# A two-helix minibinder against ribosomal protein uS7

The target was small ribosomal subunit protein uS7 from Chloroherpeton thalassium: MRRKAASKRLTLTDQRFNDEIIYRLINAVMIDGKKSVATKVVYDAMDIVGEKSEESALDVFHKAMTNISPVVEVRGKRVGGATYQIPMEVRAERRVALALRWLKKYSESRSGKSMATRLAAEILDASNSQGSAVKKREEVHKMAEANKAFSHFRF

The starting design was a 64-residue minibinder: GGSPEVEIYKRLLEIVKASMRILMDIFNYATREGDLELAQRTLAIFKVLHAIKNELERRIRERQ

Computed backbone of the complex, before any changes:
């Protein structure tokens, strides 16, 4: 039985949590169009998160996403044939995209038997402002800060 | 008088400025490559040279 097509925005959520960001994580984890495999990985990870936390798994996940999401980054800007490295605020849509990219990347880099256990561990660490995805966010912010400080010098 | 001393400071100032230009290139490279450690270390050195530049300029200005 298919959900109604007139609610296209609502079909952009997952079936278990009715959450847009979980839906996007499933798509980010998906390999070769195998959505059912990616869904099981994500839901198994959320089960582990829920078992290890007093908060709901969804609340922990969103806290993790907030802690991974960058606010500023350095971007190249071309002015008169030269490229300048400019610290810029990250737009909201890109913040989510970067956070999901880093969550996936650094979960894949963890040791552990299954992707579900690695993903859950990274989510739990990030919810406590720890882990490699949060470290990546801090590095991006520190580079932006360095470029801001550098811009104060006259040449 | 103070003329030889000022000339020495002017020569040192040009060396400091040239070094700062090189560090600027290194910093821009580090930023482009995402090399945070190199960027931070280069910026730290750059700040020291900038302070030396300002001191040399002050000494030149005061002795003219």

The site lay mainly at the target's C-terminal end. A helix presented Glu139, Lys142, Met143, Ala146, Asn147 and Phe150, the tail beyond it carried Phe153 and Phe155, and nearby strands contributed Val74 and Gln85. The binder met this surface with Met20, Met24, Phe27 and Thr31 from its first helix, and Leu36, Ala39, Leu43, Phe46, Lys47 and His50 from its second.

Nothing was tested at the bench; all structures and effects on binding are a model's predictions. Each variant was made from the baseline, the best design up to that point, and compared with it.

## 1. M24Y/F27Y/G34W/A39I

With M24Y/F27Y/G34W/A39I, the modelled interface deteriorated. The binder shifted, and its Tyr24 lay against target Ala82 and Tyr84, hydrogen-bonding to the Thr83 backbone, whereas Met24 had covered Phe150 and Phe155. Binder Tyr27 formed hydrogen bonds to target Asn147 and the Gln85 backbone, while Trp34 reached Glu139 and Met143, and Ile39 added Ala146.

Binder Thr31, however, lost its hydrogen bond to target Asn147 and its packing against Gln85 and Met143. The larger side chains seem to have gained contacts at the expense of a better fit, although no single change could be blamed.

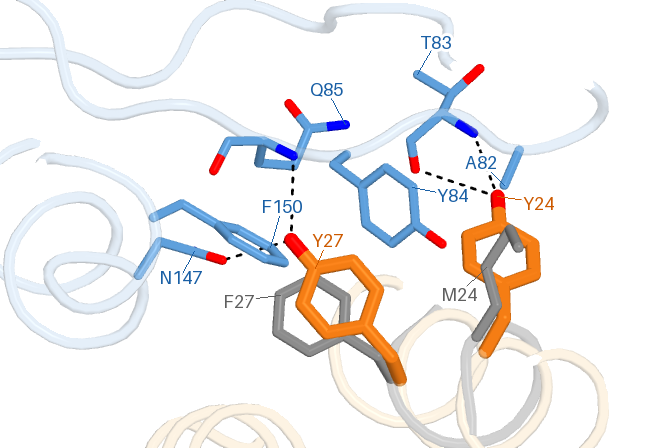
F27Y and M24Y near target Tyr84, Asn147 and Phe150, with the old binder overlaid on the new pose; old side chains are gray, new ones orange and target residues blue. Only one of the repeated predictions is pictured each time, with dashes for its possible hydrogen bonds; the description keeps to bonds found in a majority of the models.

## 2. M24L

The modelled interface also deteriorated under M24L alone. Binder Met24 had touched both Phe150 and Phe155 of the target, but leucine kept only Phe150. Though similarly hydrophobic, leucine is shorter and branched, and it probably gave up reach toward the tail without offering anything in return.

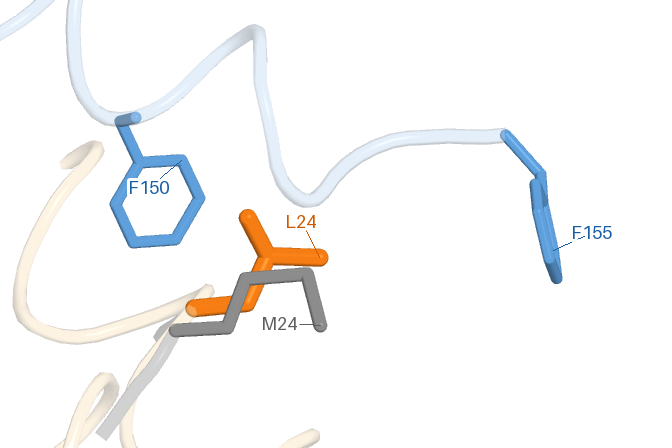
M24L beside target Phe150 and Phe155.

## 3. M24A/A30E/A39T/F46W

M24A/A30E/A39T/F46W made the modelled interface deteriorate sharply. No reliable pose emerged, leaving only the old contacts to reason from. On the binder, Ala24 removed most of a side chain facing target Phe150 and Phe155, and Trp46 enlarged a ring already fitted among the target's phenylalanines. Glu30 and Thr39 added polarity near target Met143. Any of these might have contributed.

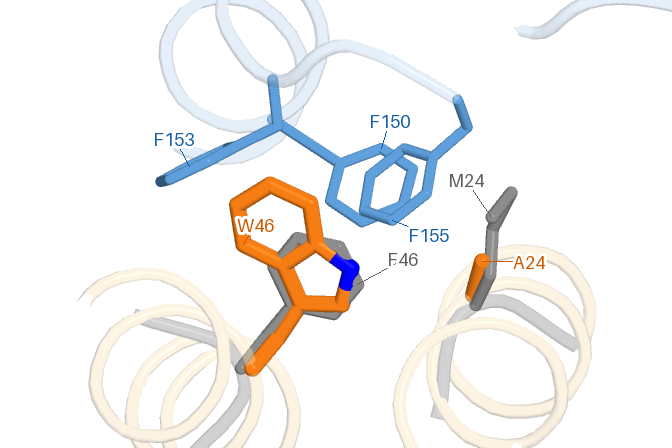
F46W and M24A overlaid on the baseline pose, with target Phe150, Phe153 and Phe155.

## 4. F27H

After the single change F27H, the modelled interface deteriorated severely. Binder Phe27 had rested on Ala146, Asn147 and Phe150 in the target helix, and with histidine the binder could not be placed with confidence. A smaller, more polar ring is costlier to bury, which suggests that this spot needed a broad hydrophobic face.

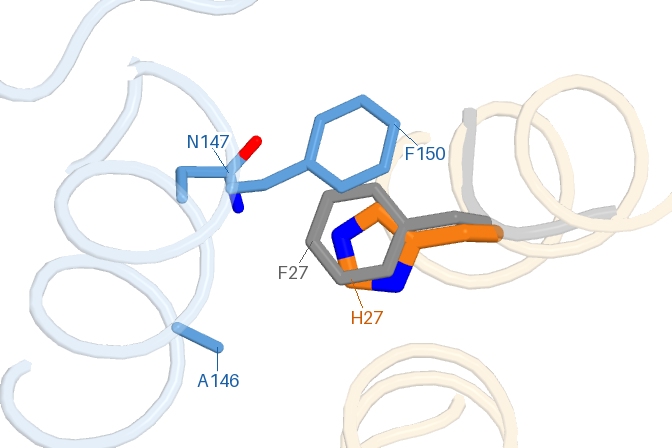
F27H superposed on the baseline pose, with target Ala146, Asn147 and Phe150.

## 5. F46V

F46V brought a steep deterioration in the modelled interface. From the binder's second helix, Phe46 had spanned target Phe150, Phe153 and Phe155; the valine variant had no dependable pose. Valine is nonpolar but much shorter, and it presumably could not link the target's helix and tail as the ring had.

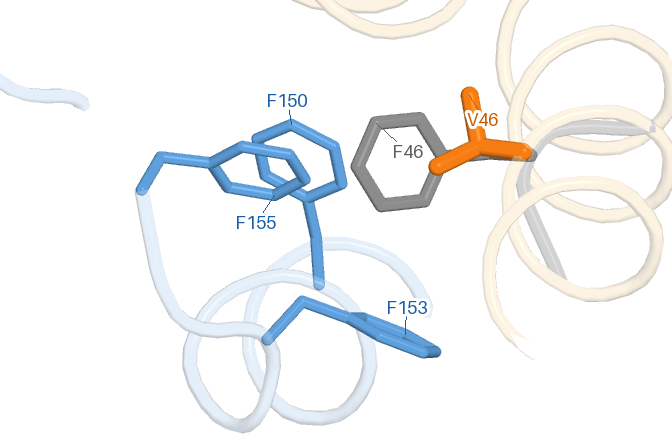
F46V laid over the baseline pose, with target Phe150, Phe153 and Phe155.

## 6. D35E/L36M/L43M/K47F

The modelled interface deteriorated greatly with D35E/L36M/L43M/K47F, and the binder's position became uncertain. Its Leu36 had covered target Glu139, Lys142 and Met143, Leu43 had covered Ala146 and Phe150, and Lys47 had lain along Phe153. Asp35 had only grazed Met143. Flexible methionines may have fitted less snugly than the leucines, or the new ring may have crowded Phe153, but these effects could not be separated.

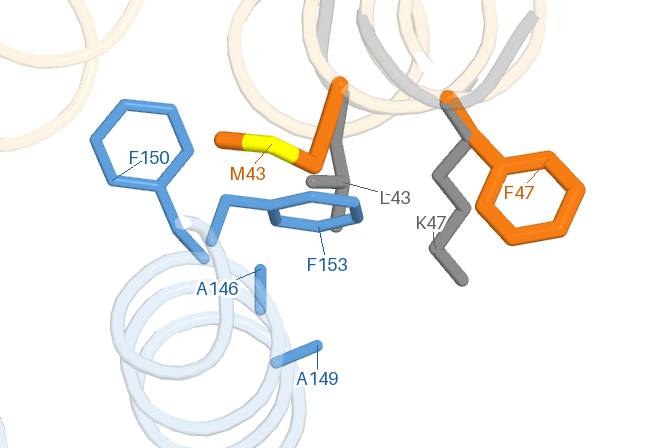
L43M and K47F overlaid on the baseline pose, with target Ala146, Ala149, Phe150 and Phe153.

## 7. M24E/T31S

With M24E/T31S, the modelled interface improved, and this variant became the baseline. Binder Glu24 gave up methionine's contact with target Phe155 but stayed against Phe150 and formed a salt bridge with Arg154. Binder Asn28 also gained a hydrogen bond to that arginine.

Binder Ser31, lacking threonine's methyl group, packed less extensively and left target Val74 and Met143, yet it kept the Gln85 contact and the hydrogen bond to Asn147. The new polar pairings may have outweighed the lost packing, though neither change was tested alone.

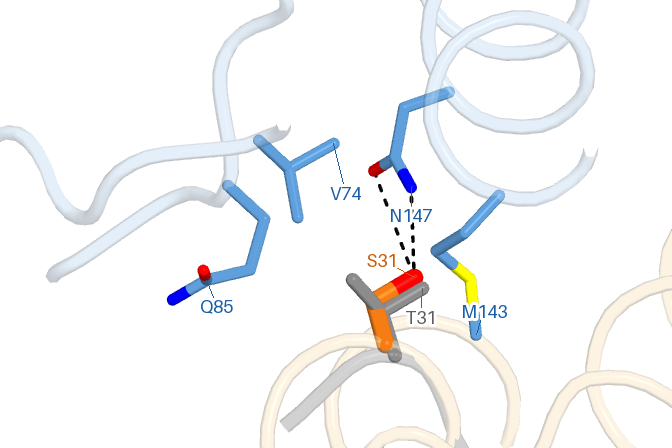
T31S beside target Val74, Gln85, Met143 and Asn147.

## 8. D35K

D35K improved the modelled interface and was carried forward. This residue sat in the loop between the binder's helices and only brushed target Met143, before and after, so the contacts did not explain the gain. Reversing the charge might have suited the nearby target Glu139, but no salt bridge appeared.

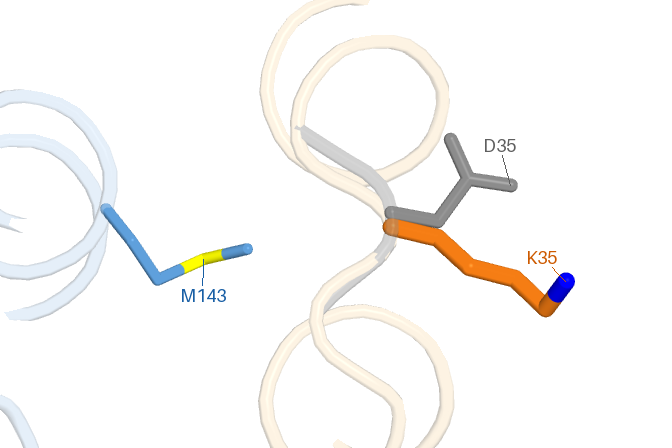
D35K near target Met143.

## 9. M20V/F27V/F46Y/H50I

Under M20V/F27V/F46Y/H50I, the modelled interface deteriorated drastically. No trustworthy pose remained. Binder Val27 removed the ring facing the target helix, Tyr46 added a hydroxyl beside target Phe150 and Phe153, and Ile50 replaced the histidine on Phe153. Binder Met20 had no stable contact to lose in this baseline. The result agreed with the sensitivity already seen at positions 27 and 46, without singling out either.

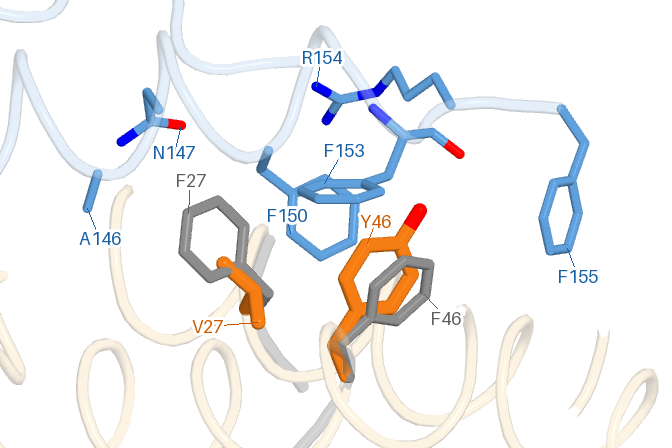
F27V and F46Y superposed on the baseline pose, with target Asn147, Phe150, Phe153 and Phe155.

## 10. I8K

I8K left the modelled interface essentially unchanged and was not kept. Neither isoleucine nor lysine at this early position in the binder's first helix made lasting contact with the target, which probably explains why so different a side chain was tolerated.

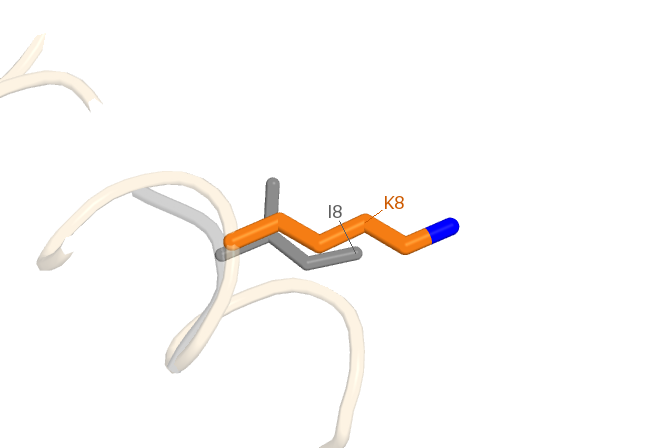
I8K, with no target residue close enough to be drawn.

## 11. G2P

The modelled interface held steady with G2P, and the baseline stayed as it was. Proline restricts a backbone that glycine leaves flexible, but this residue at the binder's N-terminus lay clear of the target in both forms.

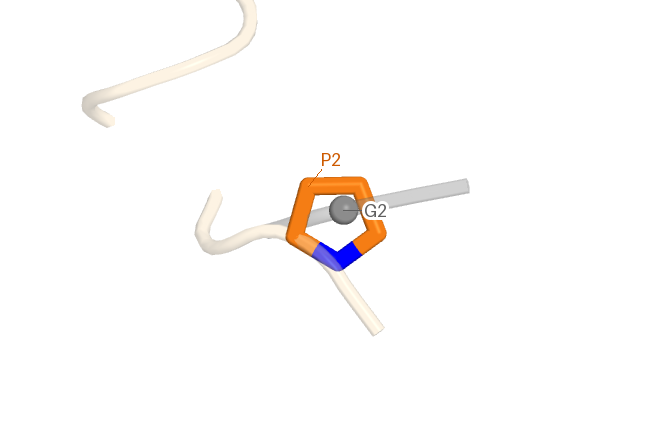
G2P, with no target residue near enough to show.

## 12. Q40E/H50Y

Q40E/H50Y caused the modelled interface to deteriorate sharply. In the binder's second helix, Gln40 had skimmed target Lys142 and His50 had rested on Phe153. An acid near a lysine and a larger ring near a phenylalanine both look chemically reasonable, yet the variant had no credible pose. The old contacts offered no clear explanation.

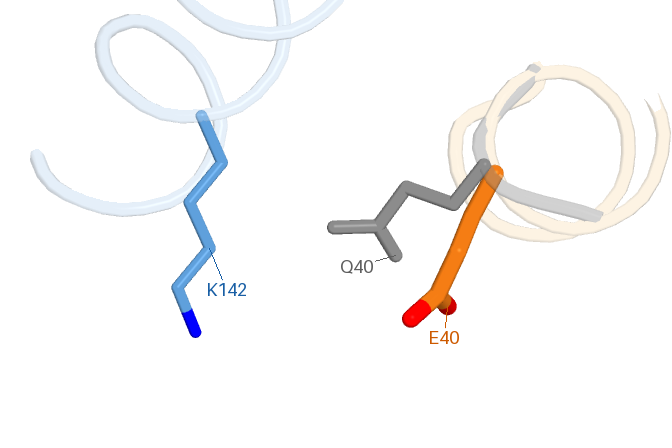
Q40E overlaid on the baseline pose, with target Lys142.

## 13. G2P/E7R/E24K/H50Y

The modelled interface improved with G2P/E7R/E24K/H50Y, and all four changes entered the baseline. Binder Lys24 still lay against target Phe150 and now hydrogen-bonded to the Phe155 backbone. The salt bridge to Arg154 was lost, as was binder Asn28's hydrogen bond to it, but binder Lys17, Arg21 and Lys53 all came to pack against Phe155.

Phe155 ends the target sequence shown, so basic side chains could suit both its ring, through their aliphatic stems, and its terminal carboxylate. Binder Tyr50 kept the contact with target Phe153, showing that tyrosine was acceptable in this setting, while Pro2 and Arg7 made no steady contact. Closer enclosure of the tail was a plausible cause of the gain, but no one change could be credited.

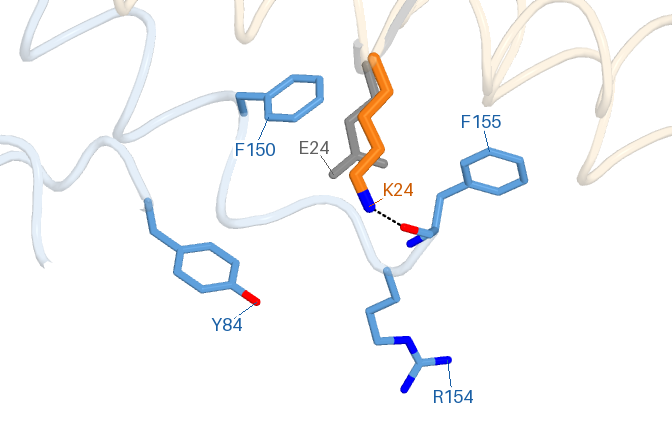
E24K among target Tyr84, Phe150, Arg154 and Phe155.

## 14. N28Q/R32A

N28Q/R32A made no appreciable difference to the modelled interface and was set aside. Binder Asn28 had lightly touched target Gln85 and Phe150, whereas the longer glutamine reached Tyr84. Binder Ala32 met target Gln85 just as arginine had, suggesting that this contact did not require a long, charged side chain.

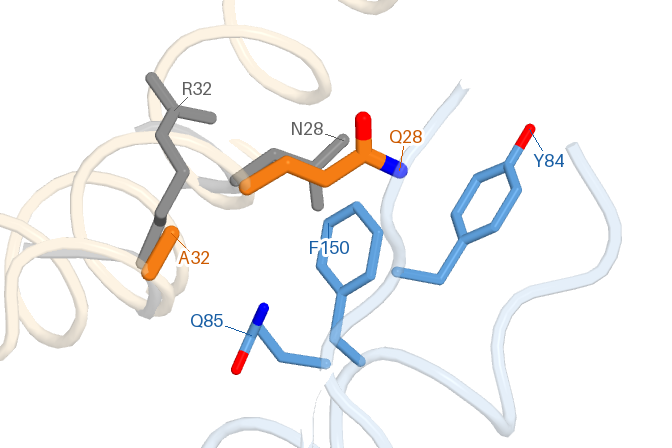
N28Q and R32A beside target Tyr84, Gln85 and Phe150.

## 15. S31T/K35Y/L43V/F46V

With S31T/K35Y/L43V/F46V, the modelled interface deteriorated. Binder Thr31 kept the hydrogen bond to target Asn147 and packed more widely, including against Met143. Tyr35 only grazed Met143, as lysine had, and Val43 still met Ala146 and Phe150.

The losses centred on target Phe155. Binder Val46 retained Phe150 and Phe153 but no longer reached it, Lys17 and Arg21 came away from it, and Lys24 traded its hydrogen bond for simple packing. A pose survived this time, unlike with F46V alone on the starting design. A looser hold on the tail was a likely cost, though the accompanying changes may have played a part.

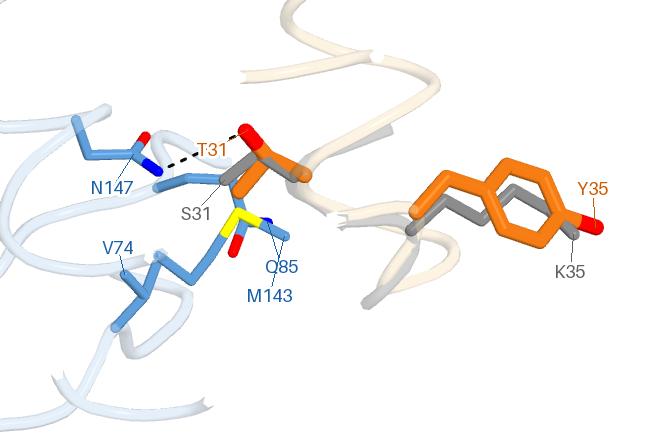
S31T and K35Y near target Val74, Gln85, Met143 and Asn147.

## 16. Q40E

On its own, Q40E left the modelled interface about the same and was not adopted. Binder Glu40 made only the glancing contact with target Lys142 that glutamine had made, with no salt bridge. Both halves of Q40E/H50Y had thus been tolerated in a later setting, so that pair's sharp decline apparently depended on the surrounding sequence.

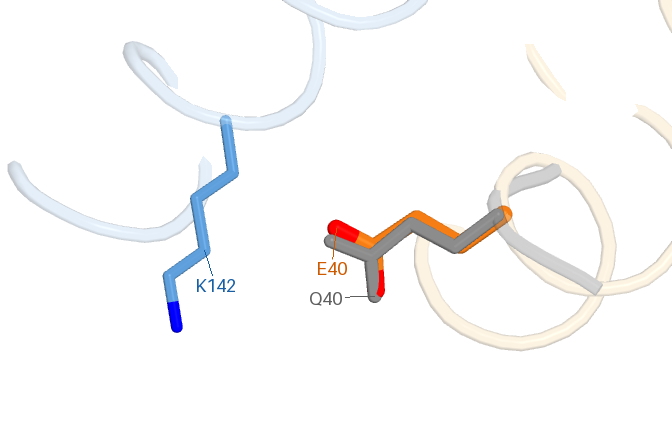
Q40E beside target Lys142.

## What the target wants from a binder

The best design was variant 13, which differed from the start by G2P/E7R/M24K/T31S/D35K/H50Y: GPSPEVRIYKRLLEIVKASMRILKDIFNYASREGKLELAQRTLAIFKVLYAIKNELERRIRERQ

Its interface was predicted with confidence and was greatly improved over the starting one.

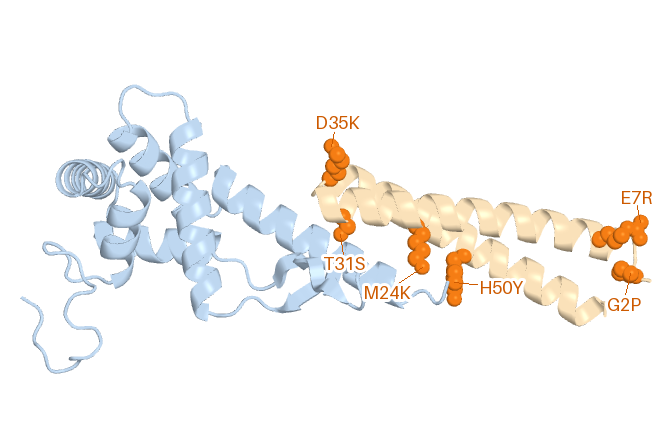
The final complex, with the target pale blue, the binder pale orange and side chains that differ from the start as orange spheres.

The predictions favored a hydrophobic centre built on phenylalanine at binder positions 27 and 46, the first against target Ala146, Asn147 and Phe150, the second among Phe150, Phe153 and Phe155. Binder Leu36, Ala39 and Leu43 extended this surface along the target helix, and Lys47 and Tyr50 covered Phe153, although none of these was tested in isolation.

Around that centre, the favored designs had a small hydroxyl-bearing residue at binder position 31 to hydrogen-bond with target Asn147, and lysine in place of aspartate at 35. Position 24 did best with a long side chain that could lie on target Phe150 and make a polar contact with the tail. In the final design this was lysine, which joined binder Lys17, Met20, Arg21 and Lys53 around target Phe155.

The predictions argued against smaller or more polar replacements for either central phenylalanine, against leucine at 24, and against adding bulk at several interface positions at once. Changes at binder positions 2, 8, 28, 32 and 40 offered little in the variants that examined them alone or as a neighbouring pair.